Biochemist: The target is a winged helix-turn-helix transcriptional regulator from Pyramidobacter porci.

Target sequence: MEHLVLFKALADGTRLKIVRLLLEHRRCVRALARELELSEAAVSQHLKVLREADIVIGQRRGYFMHYDVDRRTLQDLARGIGDLGAVGRACPPDERSCPNAGARCRSDFSTDDGRETKEERQ

Starting minibinder: STLQSLKSLIKNNKNEAEDIYEEVERQGLSIEEQIKVFHNTLATKNGVSPKEKEEQFELMKSLFEKYKAENPGEKDLTLNDLLGYIVKQQ

Predicted starting complex, target first:
Amino acid sequence: MEHLVLFKALADGTRLKIVRLLLEHRRCVRALARELELSEAAVSQHLKVLREADIVIGQRRGYFMHYDVDRRTLQDLARGIGDLGAVGRACPPDERSCPNAGARCRSDFSTDDGRETKEERQ
Amino acid sequence: STLQSLKSLIKNNKNEAEDIYEEVERQGLSIEEQIKVFHNTLATKNGVSPKEKEEQFELMKSLFEKYKAENPGEKDLTLNDLLGYIVKQQ
């Protein structure tokens, strides 16, 4: 999965809490540390993981360093999950309603760029 | 000078200023009202006299206009940006 780094970054209870707090509004490390009852060093390490996964962005200008969520990264992940759930499989020749009707055959992967699931890449 | 006292208010009370900024930012106020609420709260908590507080606030407004003039077309100027600008002033 091309989103493995994103999944690994979100597969932590503390990092999920950080993301949820930052979705409410941007925050600095000190505010996150206070709300999570963690040291600033611990929060900074979690933010590093989230930042390296492009889930969180730091404000580079202004007096206070604040962090926010890059919602596009989350939207891209959601799209990838949706694509994974829509991977089709061959229907039996005599089956009009495939057992995977909710996921349906590959035609349910309507992408404008023509890029389909990974099993179609060489 | 008024500038130095304003810079010192922000820099010597950075954690308190950050807490106030975080609260003010969440209130959905215009940037002008954010400047007012931020400065009044920080200055009052730190015993700045009413006269000096007024002088500092007028200076903050003036510096905001200067900052806008130096960054034409920027539509997302924030209180945080202004604070960074202020502490860098000579």

Structural biologist: Every structure and outcome here is computed, and none comes from a binding measurement.

Biochemist: What does p.Ala17Trp/p.Asn80Ser/p.Leu83Gln do to the binder?

Structural biologist: It brings a large predicted loss, with no reliable placement on the target. Originally, Asn80 in helix 5 hydrogen-bonds to the backbone of target Tyr63 and Phe64, Leu83 rests against their rings, and Ala17 in helix 2 grazes Phe64. Polar glutamine may suit that aromatic patch poorly, but any of the substitutions could be responsible.

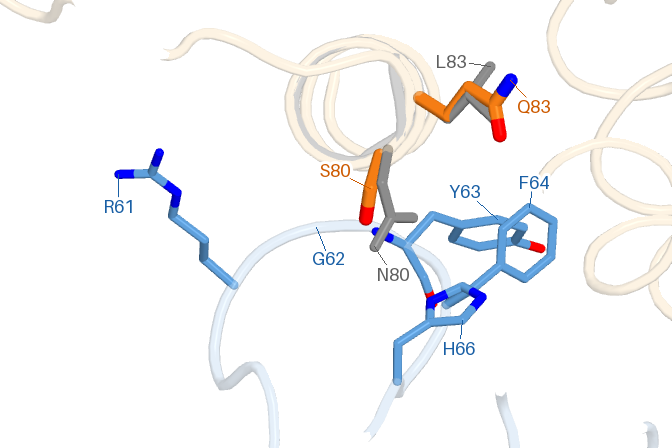
The p.Asn80Ser/p.Leu83Gln substitutions, overlaid on the earlier pose near target Tyr63 and Phe64, with old side chains gray, new ones orange and target residues blue. Each close-up shows one of several predicted models, with close polar atoms joined by dashes; only those that persist from model to model count as bonds in the text.

Biochemist: And p.Ala17Lys/p.Leu83Ala?

Structural biologist: This mutant is expected to be a much weaker binder, again without a dependable pose. Alanine probably covers too little of target Tyr63 and Phe64, though lysine beside Phe64 could also hurt.

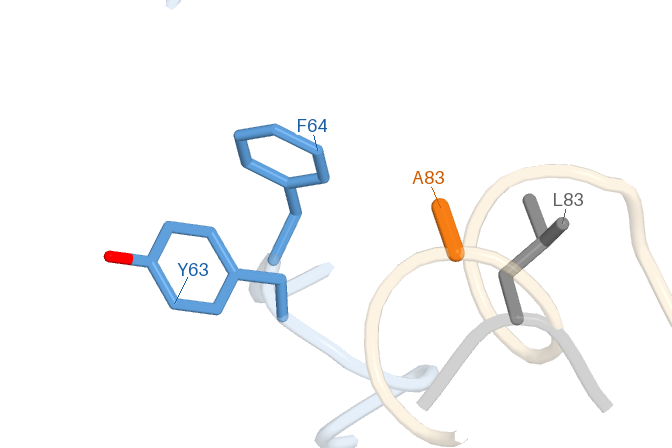
The p.Leu83Ala substitution beside target Tyr63 and Phe64.

Biochemist: What about p.Lys11Gln/p.Tyr21His/p.Asn80Asp?

Structural biologist: It comes out ahead in the prediction and becomes the baseline. Asp80 keeps asparagine's backbone hydrogen bonds and also meets target His66. His21 in helix 2 gives up that histidine but stays against target Phe64, while position 11 still just brushes target Tyr63. A negative charge plausibly suits this arginine-rich loop, although the credit cannot be divided.

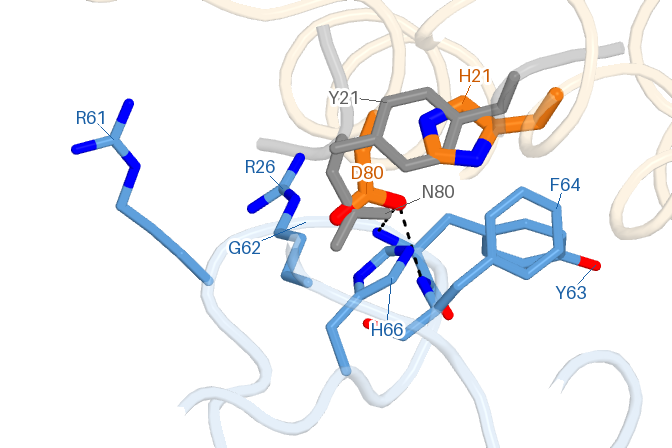
The p.Tyr21His/p.Asn80Asp substitutions near target Tyr63, Phe64 and His66.

Biochemist: How does p.Glu22Ser/p.Glu25Asp in helix 2 fare?

Structural biologist: It is a predicted loss. Position 22 trades its hydrogen bond to the backbone of target Cys28 for one to target Arg34, and position 25 loses its salt bridge to target Arg26. Neighboring contacts shift too, so shortening both side chains here may reseat the helix unfavorably.

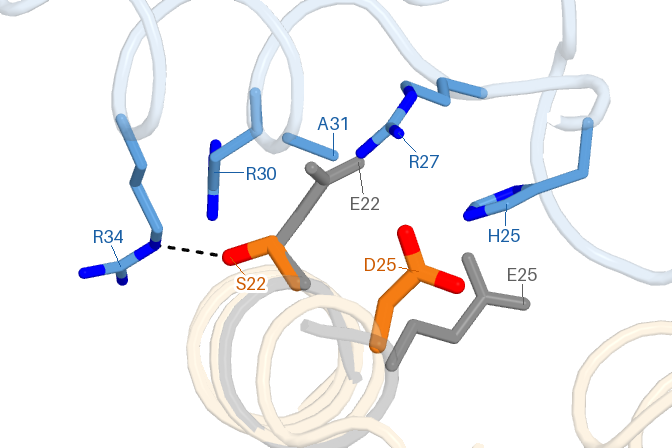
The p.Glu22Ser/p.Glu25Asp substitutions near target His25, Arg30 and Arg34, with the old binder overlaid on the new pose.

Biochemist: And p.Glu25Asp/p.Asp80Gln/p.Val87Ile?

Structural biologist: That falls behind in the prediction. Asp25 preserves the bridge to target Arg26, and Ile87, like valine, touches target Tyr63. Gln80 gains a hydrogen bond to target His66 but drops the side-chain bond to the Tyr63 backbone. Its extra length and missing charge may fit the loop less well.

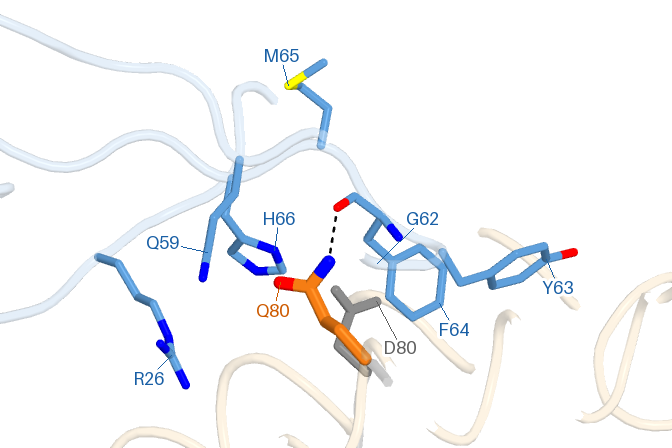
The p.Asp80Gln substitution among target Tyr63, Phe64 and His66.

Biochemist: What happens with p.Glu25Asp/p.Lys53Arg/p.Glu74Tyr?

Structural biologist: We get a predicted gain, and all three substitutions enter the baseline. Asp25 holds the bridge to target Arg26, now lies against target His25, and hydrogen-bonds to it through its backbone. Tyr74, in a loop, exchanges a salt bridge with target Arg61 for a light touch, and position 53 stays off the interface. The closer fit may help, but Asp25 also appears in losing mutants, so context seems to matter.

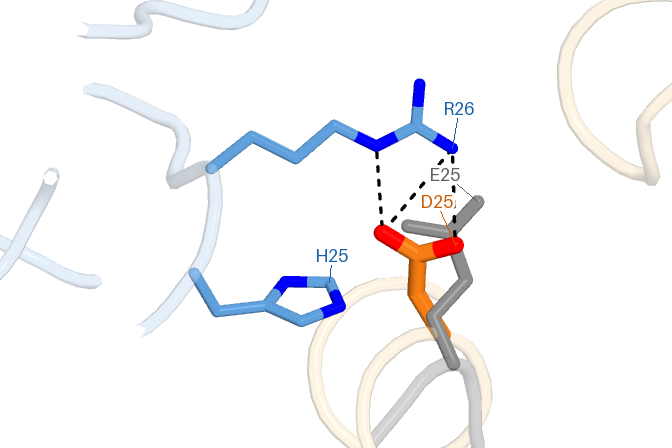
The p.Glu25Asp substitution beside target His25 and Arg26.

Biochemist: What of p.Glu18Phe/p.Tyr74Gln/p.Leu83Met?

Structural biologist: It lands far behind in the prediction. Phe18 in helix 2 keeps glutamate's neighbors but cannot form its salt bridge to target Arg30, and binder Glu22 loses its hold on target Cys28. Gln74 and Met83 make much the same contacts as before, so I suspect position 18.

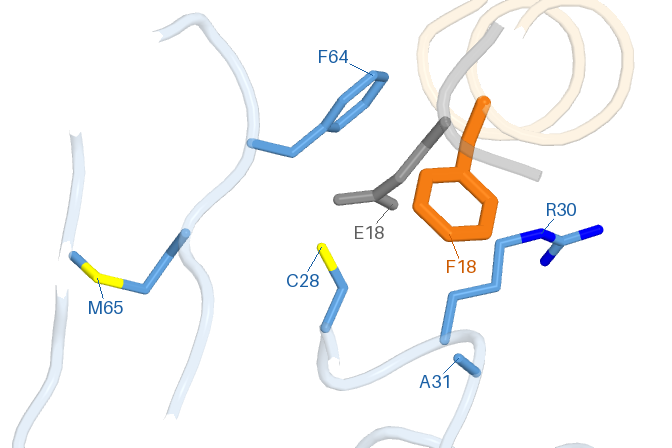
The p.Glu18Phe substitution near target Cys28, Arg30 and Phe64.

Biochemist: And p.His21Phe/p.Tyr74Ala/p.Asp81Leu?

Structural biologist: A much weaker binder is expected. Phe21 still meets target Phe64, but the grip on target Arg61 loosens: Leu81 offers only contact in place of a salt bridge, Ala74 falls out of reach, and binder Asp76 loses its backbone hydrogen bond. That arginine probably favors an acidic partner.

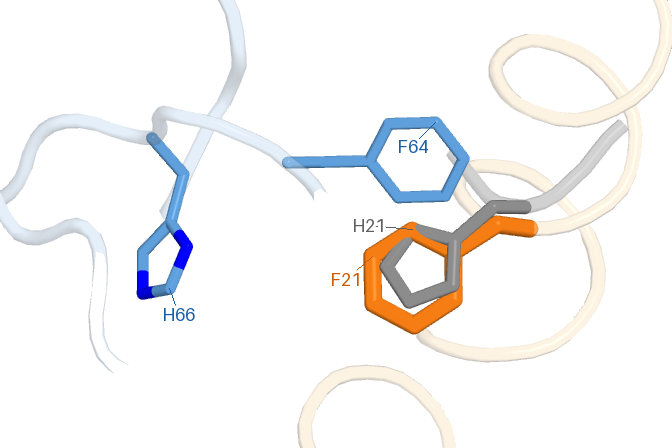
The p.His21Phe substitution near target Phe64 and His66.

Biochemist: How about p.Lys14Tyr/p.Asp25Val?

Structural biologist: The predicted loss is large. Tyr14 in helix 2 stays against target Tyr63 and Phe64 and removes a positive charge near target Arg60, which sounds helpful. Val25, however, has no lasting contact with target His25 or Arg26, and that may be the greater cost.

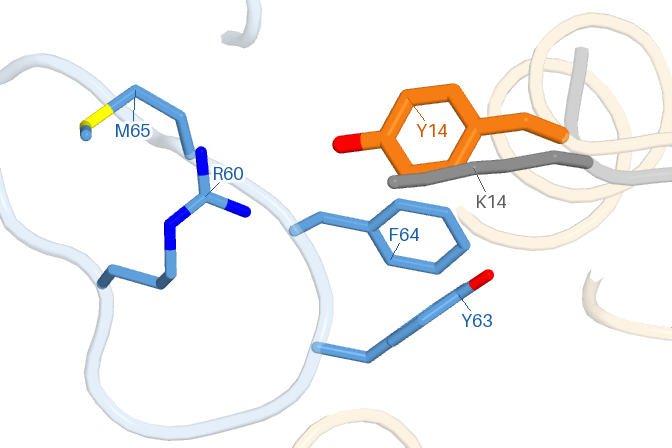
The p.Lys14Tyr substitution near target Arg60, Tyr63 and Phe64.

Biochemist: What does p.His21Phe/p.Tyr74Glu/p.Thr78Ser give?

Structural biologist: It comes out far behind in the prediction, although Glu74 restores a bridge to target Arg61. Phe21 keeps its contact with target Phe64, and Ser78 loses only faint loop contacts. These changes do not explain the drop, though Phe21 and the removal of Tyr74 again accompany a large loss.

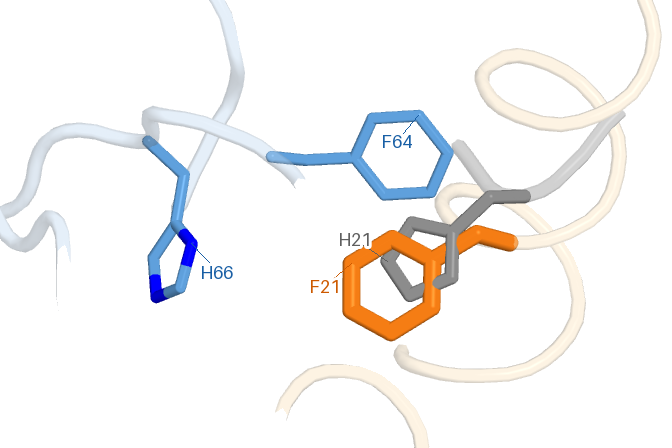
The p.His21Phe substitution beside target Phe64 and His66.

Biochemist: And p.Asp25Leu/p.Asp76Glu?

Structural biologist: This is expected to bind much more weakly. Glu76 retains the backbone hydrogen bond to target Arg61, whereas Leu25 lets go of target His25 and Arg26. As with valine, a hydrophobic side chain seems ill suited to that polar site.

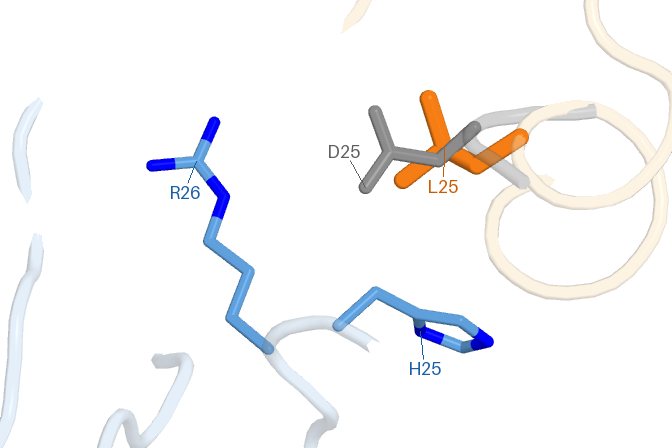
The p.Asp25Leu substitution near target His25 and Arg26.

Biochemist: What about p.Asn15Asp/p.Thr78Ser?

Structural biologist: The prediction is essentially unchanged, so the baseline stays. Asp15 in helix 2 adds a salt bridge to its contact with target Arg30, while Ser78 loses a slight touch on target Arg61. Binder Glu18 and Asp19 already pair with Arg30, so another acid may add little.

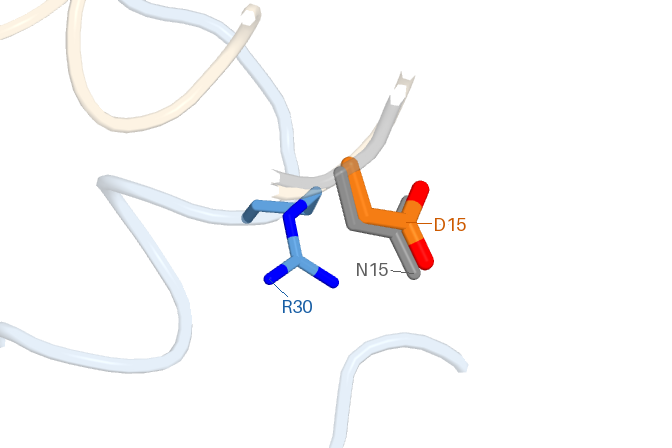
The p.Asn15Asp substitution beside target Arg30.

Biochemist: How does p.Asp80Leu/p.Leu83Trp do?

Structural biologist: It shows a large predicted loss and cannot be placed with confidence. Leucine's side chain cannot replace Asp80's hydrogen bonds to the backbone of target Gly62, Tyr63 and Phe64, and tryptophan may crowd the rings that Leu83 fits against.

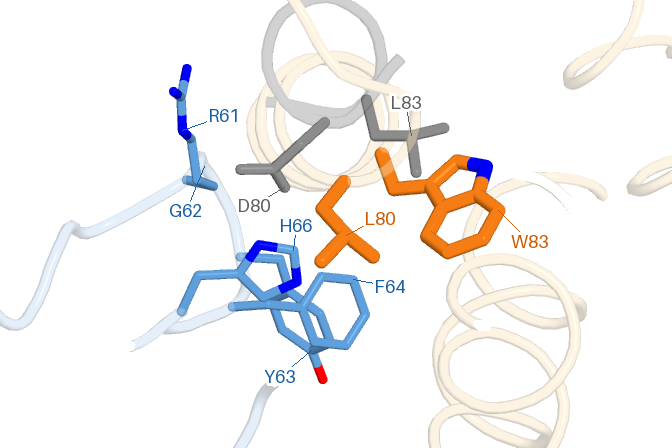
The p.Asp80Leu/p.Leu83Trp substitutions near target Gly62, Tyr63 and Phe64.

Biochemist: And p.Ile10Val/p.Arg26Phe/p.Asp76Asn?

Structural biologist: A weaker binder is expected. Binder Phe26 keeps arginine's contact with target His25 without the like charge near target Arg27. Val10 in helix 1 still touches target Tyr63, and Asn76 keeps the backbone bond to target Arg61. The contacts leave this loss unexplained.

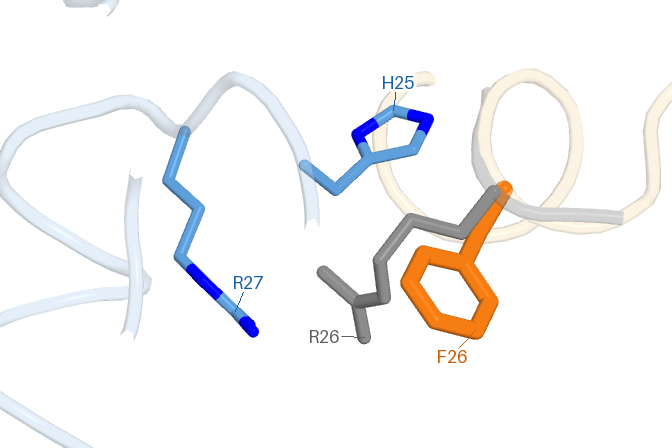
The p.Arg26Phe substitution near target His25 and Arg27.

Biochemist: What comes of p.Glu22Ser/p.Thr78Ser?

Structural biologist: It moves ahead in the prediction and becomes the baseline. Ser22 gives up the hydrogen bond to target Cys28 and only skims Cys28 and Ala31, while Ser78 still grazes target Arg26. Binder Asp80 gains a hydrogen bond to target His66, which may help. Both substitutions appear earlier in mutants that fail to improve, so their value probably depends on their surroundings.

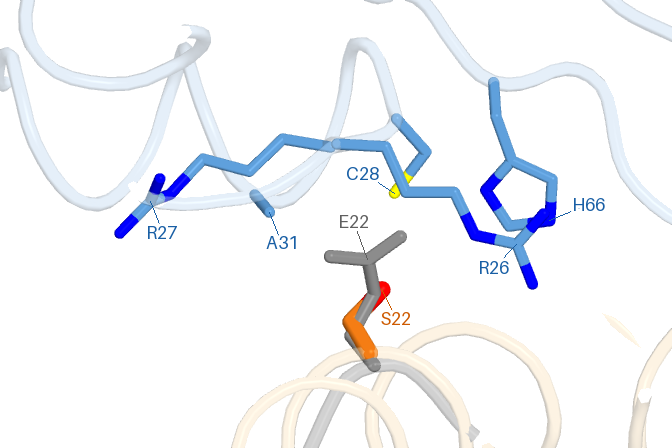
The p.Glu22Ser substitution near target Cys28, Ala31 and His66.

Biochemist: And p.Asp25Glu/p.Asp80Gly/p.Leu83Ala?

Structural biologist: That is a large predicted loss, with no trustworthy pose. Glycine removes position 80's side-chain hydrogen bonds, and alanine likely uncovers target Tyr63 and Phe64. Glu25 bridges to target Arg26 in earlier baselines, so helix 5 is the likelier culprit.

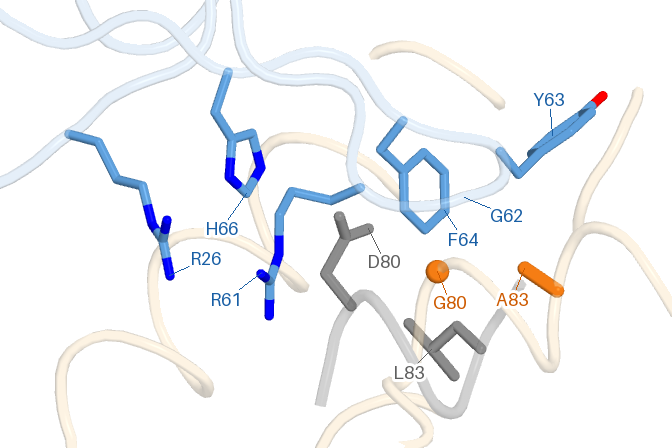
The p.Asp80Gly/p.Leu83Ala substitutions near target Tyr63, Phe64 and His66.

Biochemist: What about p.Ile10Val/p.His21Tyr/p.Asp25Gln?

Structural biologist: It trails far behind in the prediction. Val10 keeps touching target Tyr63, and Tyr21 gains a hydrogen bond to target His66, but binder Asp80 loses its own. Neutral Gln25 leaves target His25 and Arg26, and binder Glu18 loses its bridge to target Arg30. The broken charge pairs probably outweigh the new bond.

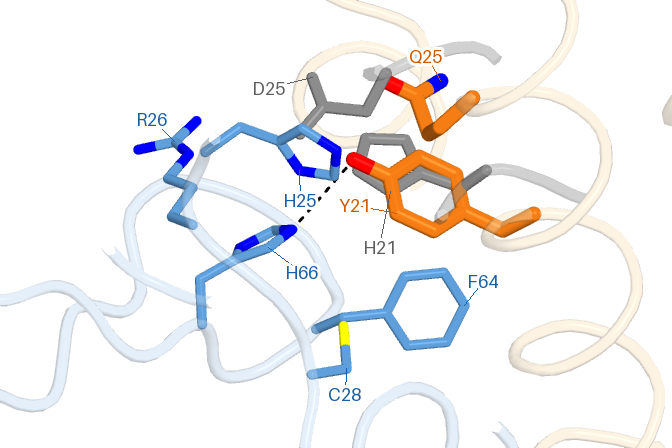
The p.His21Tyr/p.Asp25Gln substitutions near target His25, Arg26, Phe64 and His66.

Biochemist: And p.Glu18Asp/p.Asp76Gly/p.Gly84Val?

Structural biologist: A far weaker binder is expected, and its position is uncertain. Asp18 may be too short to span target Cys28, Arg30 and Phe64 as glutamate does. Gly76 could loosen the loop that holds target Arg61, and Val84 could crowd target Gly62 and Tyr63, which glycine only brushes.

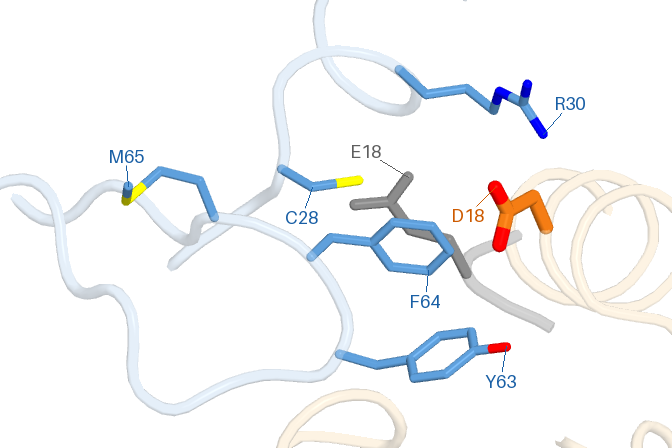
The p.Glu18Asp substitution near target Cys28, Arg30 and Phe64.

Biochemist: Which design is best overall?

Structural biologist: The one carrying p.Lys11Gln/p.Tyr21His/p.Glu22Ser/p.Glu25Asp/p.Lys53Arg/p.Glu74Tyr/p.Thr78Ser/p.Asn80Asp. It is expected to be a much stronger binder than the start, and its interface is confidently modelled.

Final sequence: STLQSLKSLIQNNKNEAEDIHSEVDRQGLSIEEQIKVFHNTLATKNGVSPKEREEQFELMKSLFEKYKAENPGYKDLSLDDLLGYIVKQQ

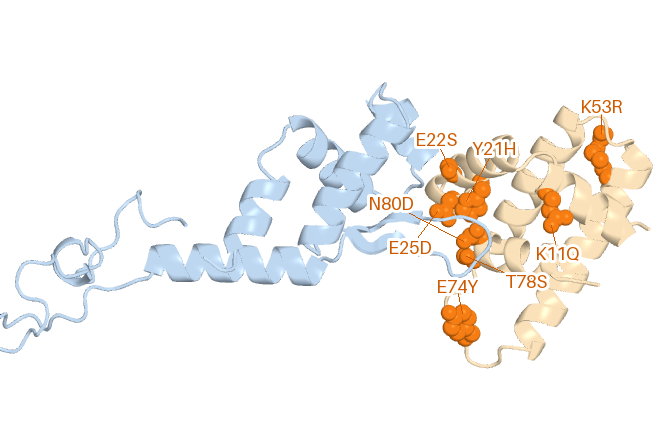
The whole final complex, with the target pale blue, the binder pale orange and side chains that differ from the start as orange spheres.

Biochemist: So what does this target want from a binder?

Structural biologist: The predictions favor a snug cover over target Tyr63 and Phe64, supplied by binder Ile10, Lys14, His21, Leu83 and Val87. They favor a short acid at position 80, bonding to that loop's backbone and to target His66. Around this core, they favor acids facing the target's arginines: Glu18 for Arg30, Asp19 for Arg30 and Arg34, Asp25 for Arg26, and Asp81 for Arg61, which binder Tyr74 and Asp76 also contact.

Since substitutions always come in groups, the warnings are inferences. The predictions argue against replacing Leu83, Glu18 or Asp80, removing the charge at 25 or 81, and putting a larger ring at 21. Nor do they reliably reward extra salt bridges, so an added acid should not come at the expense of the existing fit.